# Mutating a minibinder against Cmr5

An arginine stands on a helix at the binding site of Cmr5, a CRISPR type III-B/RAMP module-associated protein from a Myxococcales bacterium. Around it lie tyrosines, polar side chains and a partly basic loop. All structures and outcomes here are model predictions, untested by experiment.

Target sequence: MTGETIIAQLRPLRRELVLAAEEVIKYQGKMPERTQFSRLLNLCAEASCSEELENYLRYQAGRKGSNWKPEFVRKVIDGVSSVLNRLPQATDGTERDRLRVEAWRLYATYLRRSHIWREETTKRAKQGKPR

Starting binder, an 88-residue minibinder: QYERLRYIFQNAESARELAREVELRYDQVPFEDLRDIARDAARAAEERGEEGKARFAREFREAVERVLAGEETESGIERVIRREIRSQ

Predicted complex (target, then binder):
């Protein structure tokens, strides 16, 4: 599968990946640090299948004290899964894996961008609060 | 994951190099194993007179122990790593 084919198949879903990421970042509990989102993005670049990424996140959720809290991890995975379910069923496992991993890479990019914006917005609100 | 991180703790050239490698890899190793790796590395660094590495390994272990005790989240570990990477 060529990069042009992957781009074409994901183009109609990019808005939904953005919106899913933005919705997930509204979570009000403890969230990972900026560097931890970057680490997820790096794993997306190296992954052979989306199941590796889900496994990583569930492993993090299982570590007591992790910033990747179970409820947040569930929201992250559910958010992207709802978009991925709209991809055509692939007849080739390699094609399926490449599409799903690239969708995750885009999604993780959008998660990191949304998280940075939320951090900056929160920081400005604290600095501007009346005394 | 465990064996690679153990090797890095023992063999990194400096505290800053150690912190950079740890940042990339530590979260794929259980917290209990991280505590043990850092403890062993601190002892080894002390024996070799590697003060910077010994200090980082002790601080990292202490942050991991606070997480295991329920006194801090993983953010405490991230802060120790980030502080070392940015130190001059």
């Amino acid at each position: 599968m060529t990069g042009e084919t992957i781009i074409a198949q994901l183009r109609p879903l990019r808005r939904e990946l953005v919106l899913a990421a933005e919705e997930v970042i509204k979570y009000q509990g403890k969230m990972p640090e900026r560097t931890q989102f970057s680490r997820l993005l790096n794993l997306c670049a190296e992954a052979s299948c989306s199941e590796e990424l889900e496994n990583y996140l569930r492993y993090q959720a299982g570590r007591k004290g992790s910033n990747w809290k179970p409820e947040f991890v569930r929201k992250v995975i559910d958010g992207v899964s709802s978009v991925l379910n709209r991809l055509p069923q692939a007849t080739d496992g390699t094609e399926r894996d490449r599409l799903r991993v690239e969708a995750w890479r885009l999604y993780a990019t959008y998660l990191r961008r949304s998280h940075i914006w939320r951090e900056e917005t929160t920081k400005r609100a604290k600095q501007g609060k009346p005394r | 994951q465990y064996e690679r991180l153990r090797y890095i703790f023992q063999n990194a050239e400096s505290a800053r190099e150690l912190a950079r490698e740890v940042e990339l890899r530590y979260d794929q190793v259980p917290f209990e194993d991280l505590r043990d790796i850092a403890r062993d590395a601190a002892r080894a660094a002390e024996e070799r007179g590697e003060e910077g590495k010994a200090r980082f390994a002790r601080e990292f272990r202490e942050a991991v122990e606070r997480v295991l005790a329920g006194e801090e989240t993983e953010s405490g570990i991230e802060r120790v790593i980030r502080r070392e990477i940015r130190s001059q």

That arginine is target R39, and the loop includes R63 to N67. Each step mutates the binder and is compared with the working design, the best so far.

## 1. L24Q and E78L

With L24Q and E78L, predicted affinity rises. In helix 2, Q24 makes a backbone hydrogen bond to target R39, which leucine only grazed. In helix 5, L78 still rests against target E33 and Q36 but gives up glutamate's bonds to T35 and R39. Removing an acid beside E33 may ease repulsion, though neither mutation is tested alone. Both enter the working design.

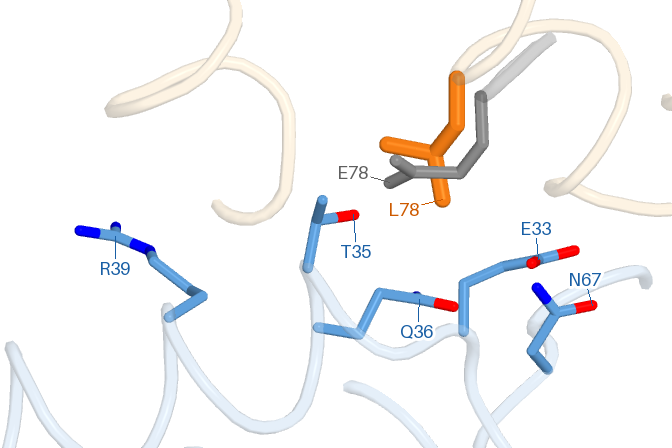
E78L near target E33, T35, Q36 and R39, with the old side chain gray, the new one orange and target residues blue. These views use one predicted model apiece and draw its polar contacts as dashes; some don't hold up in repeat predictions, and the text doesn't count them.

## 2. V67A and E74D

V67A and E74D send computed binding sharply down. Binder position 67, in helix 4, skims the target either way. In helix 5, D74 lacks glutamate's salt bridge to target R63 and hydrogen bond to S66. Shorter reach may be responsible, but the alanine could also contribute.

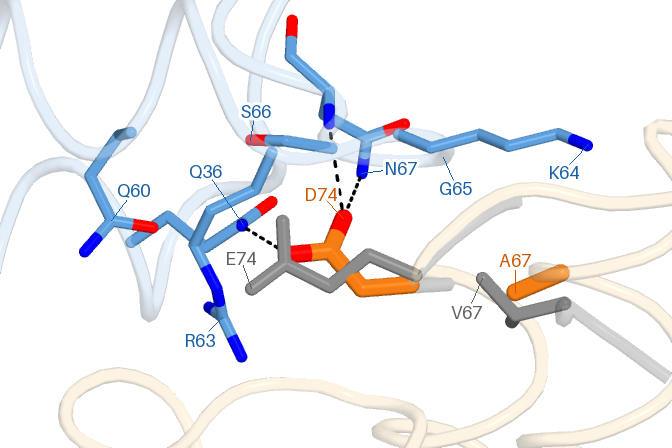
E74D and V67A beside target Q36 and R63 to N67.

## 3. L78Y and R82I

L78Y and R82I bring a large predicted loss. Before, L78 lay against target E33 and Q36, and R82 brushed E33 and T35. The variant cannot be placed reliably, so crowding by tyrosine and loss of a charge near E33 remain guesses.

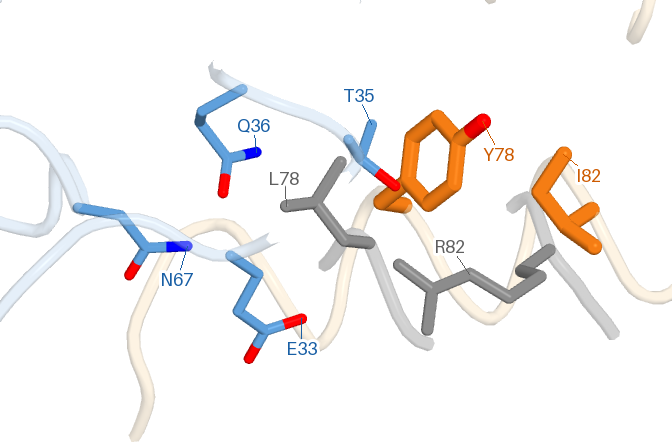
L78Y and R82I near target E33, T35 and Q36.

## 4. F31Y

F31Y is predicted to be helpful. This helix 3 ring keeps its contact with target R63, now also meets K64, and hydrogen-bonds to the K64 backbone. The added hydroxyl plausibly secures the ring against the loop, where binder L68 also gains a backbone hydrogen bond. Y31 is carried forward.

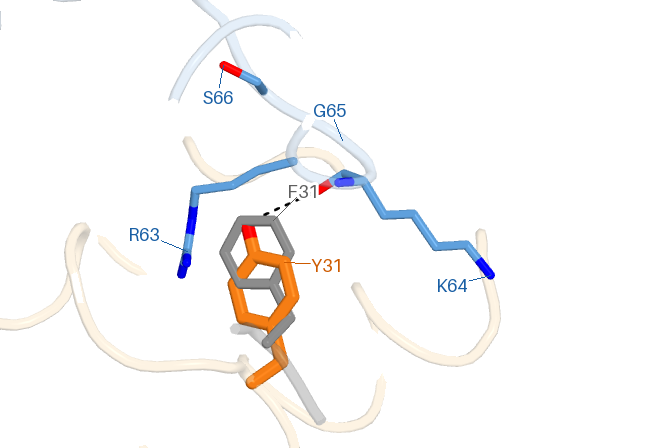
F31Y beside target R63, K64, G65 and S66.

## 5. T73V

Predicted affinity falls steeply with T73V. The threonine, in the loop before helix 5, has only glancing contact with target K30, G65 and N67. Valine is similar in size but lacks the hydroxyl. With no dependable pose for the variant, the contacts offer no explanation.

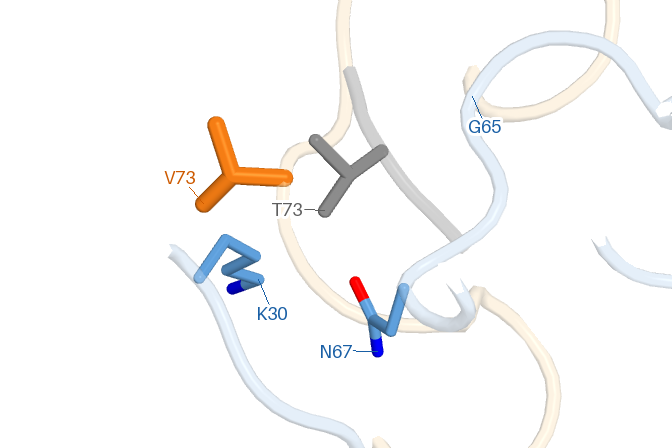
T73V laid onto the earlier design's pose, near target K30, G65 and N67.

## 6. E23I and Q28E

The modelled interface improves with E23I and Q28E. In helix 2, I23 settles against target T35, which glutamate hardly reached. In the following loop, E28 keeps glutamine's contact with target Y56 and adds a salt bridge to R39. Either the nonpolar contact or the charge pairing could help, and both mutations are kept.

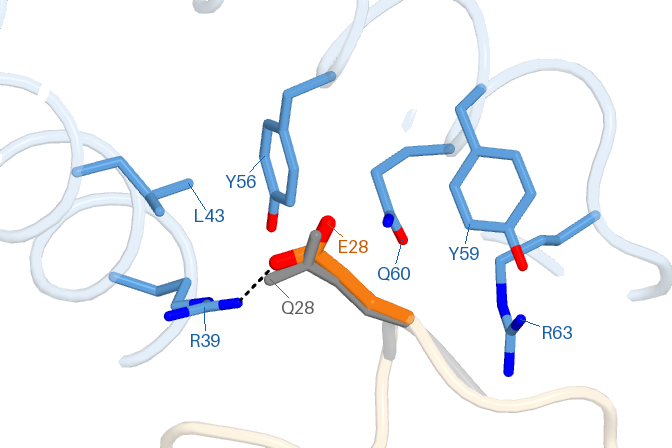
Q28E among target R39, Y56, Y59 and Q60.

## 7. E28Q and L34D

E28Q and L34D are predicted to be very harmful, and the binder's placement becomes uncertain. E28Q removes the charge that paired with target R39. L34 made little contact with target R63, so aspartate there might instead disturb the binder's own helix 3. The effects cannot be separated.

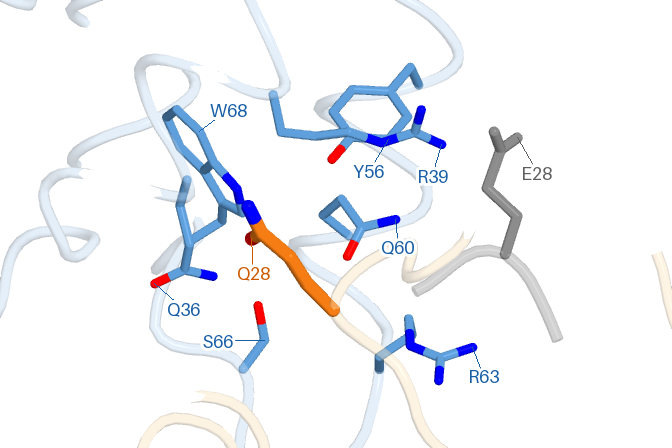
E28Q laid onto the earlier design's pose, near target R39, Y56 and Q60.

## 8. D27W

Computed binding drops far with D27W. The loop aspartate formed a salt bridge with target R39 and a hydrogen bond with Y56. Tryptophan lies against Q36 and R39 but makes neither bond, and binder Q24 loses its hydrogen bonds to R39 and N42. A bulky ring seems a poor substitute for a compact acid.

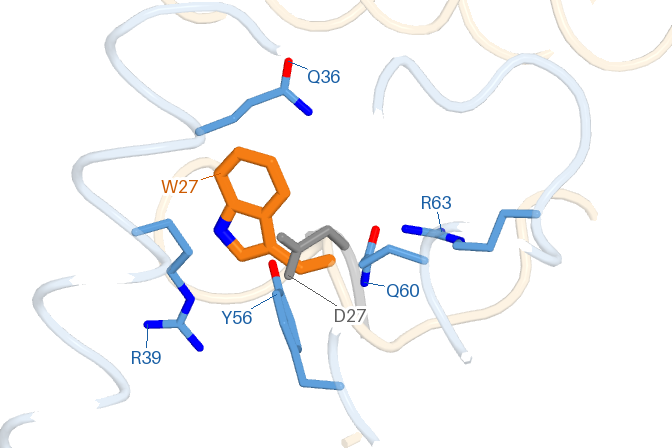
D27W among target Q36, R39, Y56, Q60 and R63.

## 9. E28A

E28A gives a predicted loss. Alanine forfeits both the salt bridge to target R39 and the contact with Y56, and only brushes Y59. This single mutation suggests that the glutamate side chain contributes, through charge, reach or both.

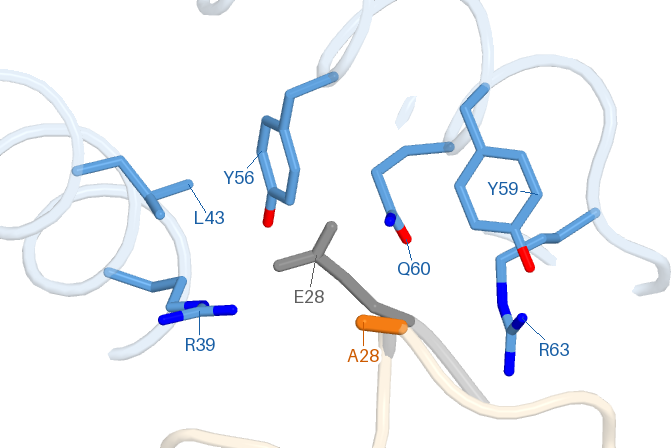
E28A near target R39, Y56 and Y59.

## 10. T73V

T73V, now in the design carrying I23 and E28, again makes predicted affinity fall sharply. Valine presses against target G65, which threonine only skimmed, while binder E74 loses its packing against N67. The swap may unsettle the binder's loop, though these small shifts hardly account for the loss.

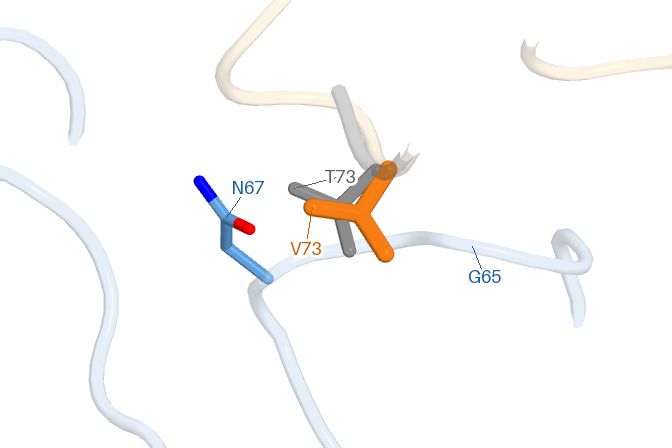
T73V beside target G65 and N67.

## 11. E28H and T73S

The modelled interface deteriorates badly with E28H and T73S. H28 stays against target Y56 but offers R39 a hydrogen bond in place of a salt bridge. S73, like threonine, scarcely meets the target. The missing charge is a plausible cause, yet serine may share responsibility.

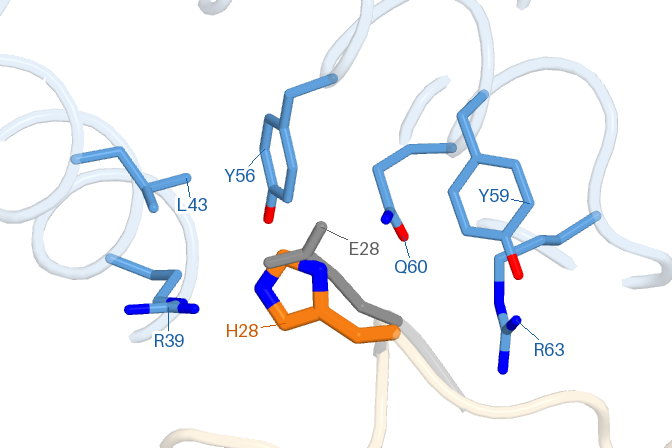
E28H near target R39, Y56, Y59 and Q60.

## 12. Y31W and T73H

A large predicted loss follows Y31W and T73H. Tryptophan removes the hydroxyl suited to the target K64 backbone, and histidine adds bulk near G65 and N67. No trustworthy pose emerges to show which matters.

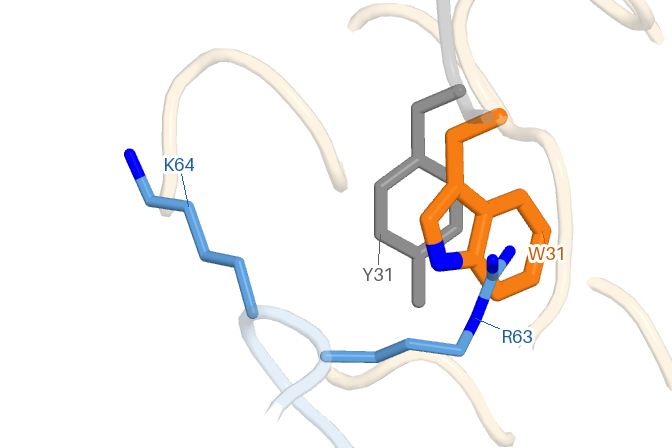
Y31W laid onto the earlier design's pose, beside target R63 and K64.

## 13. Y31E and L78H

With Y31E and L78H, computed binding goes far down. E31 forms a salt bridge with target R63 but loses tyrosine's packing and its bond to the K64 backbone. H78 hydrogen-bonds to target T35 but leaves Q36. The new polar bonds apparently fail to repay the lost contacts.

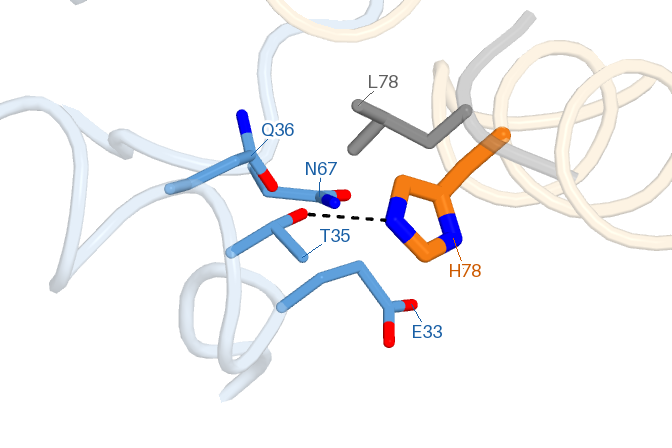
L78H near target E33, T35 and Q36.

## 14. T73L

T73L is predicted to be strongly harmful. Leucine reaches further than threonine, lying against target K30, G65 and K69, but binder Y31 loses its hold on K64. As with valine, extra contact here accompanies losses elsewhere, perhaps because the fit against the target loop shifts.

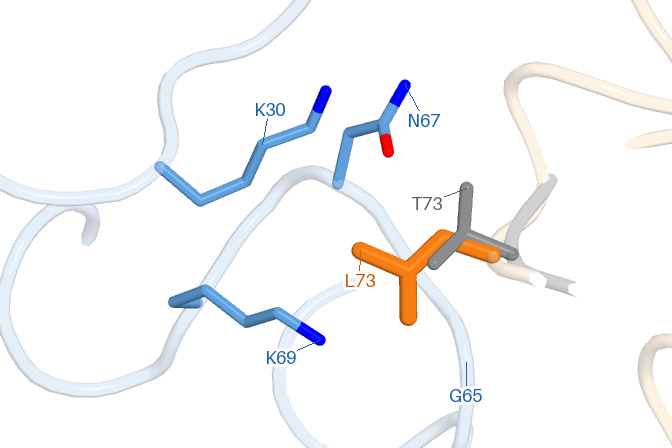
T73L among target K30, G65, N67 and K69.

## 15. D27N and V29S

Predicted affinity falls a long way with D27N and V29S. N27 keeps the hydrogen bond to target Y56 but loses the salt bridge to R39 and the packing against Y56. In the same loop, S29 preserves valine's backbone bond to target R63. Lost charge is the likelier cause, although it is not isolated.

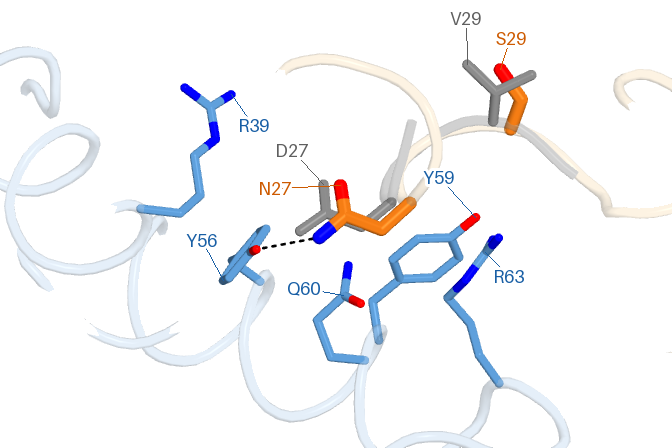
D27N and V29S near target R39, Y56, Q60 and R63.

## 16. D27Q and R82K

D27Q and R82K produce a large predicted loss. Q27 still hydrogen-bonds to target Y56 but loses the R39 salt bridge, the packing against Y56 and Q60, and the backbone bond to R63. K82 retains arginine's salt bridge to target E33 and adds contact with T35. Suspicion therefore falls mainly on position 27, where every replacement tried removes the acid.

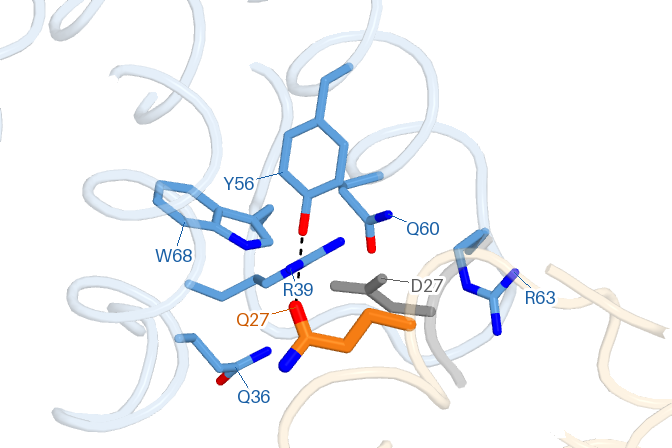
D27Q among target R39, Y56, Q60 and R63.

## The final design

The best design is the one from step 6, carrying E23I, L24Q, Q28E, F31Y and E78L. Its computed binding is far above that of the start, and its interface is predicted with confidence.

Final sequence: QYERLRYIFQNAESARELAREVIQRYDEVPYEDLRDIARDAARAAEERGEEGKARFAREFREAVERVLAGEETESGILRVIRREIRSQ

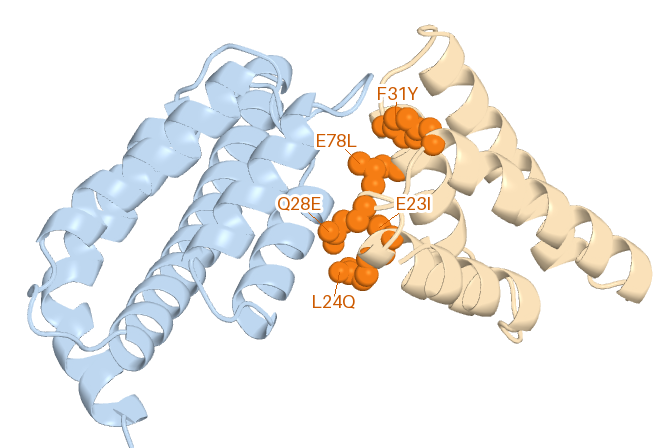
The final complex, with the target pale blue, the binder pale orange and side chains that differ from the start as orange spheres.

## What this target wants

The predictions favor acids at binder positions 27 and 28, paired with target R39 and lying against Y56. They also favor tyrosine at 31, whose ring meets target R63 and K64 and whose hydroxyl suits the K64 backbone.

With less certainty, because these positions change only alongside others, they favor nonpolar I23 against target T35, L78 against E33 and Q36, and Q24 for hydrogen bonding near R39 and N42. The same holds for E74, which binds along target G65 to N67, and a basic residue at 82 facing E33.

The predictions argue against removing either loop acid, trading the tyrosine for tryptophan or glutamate, or replacing T73. That threonine makes little direct contact, yet every variant lacking it shows a large predicted loss, so a sparse contact is not necessarily a free position.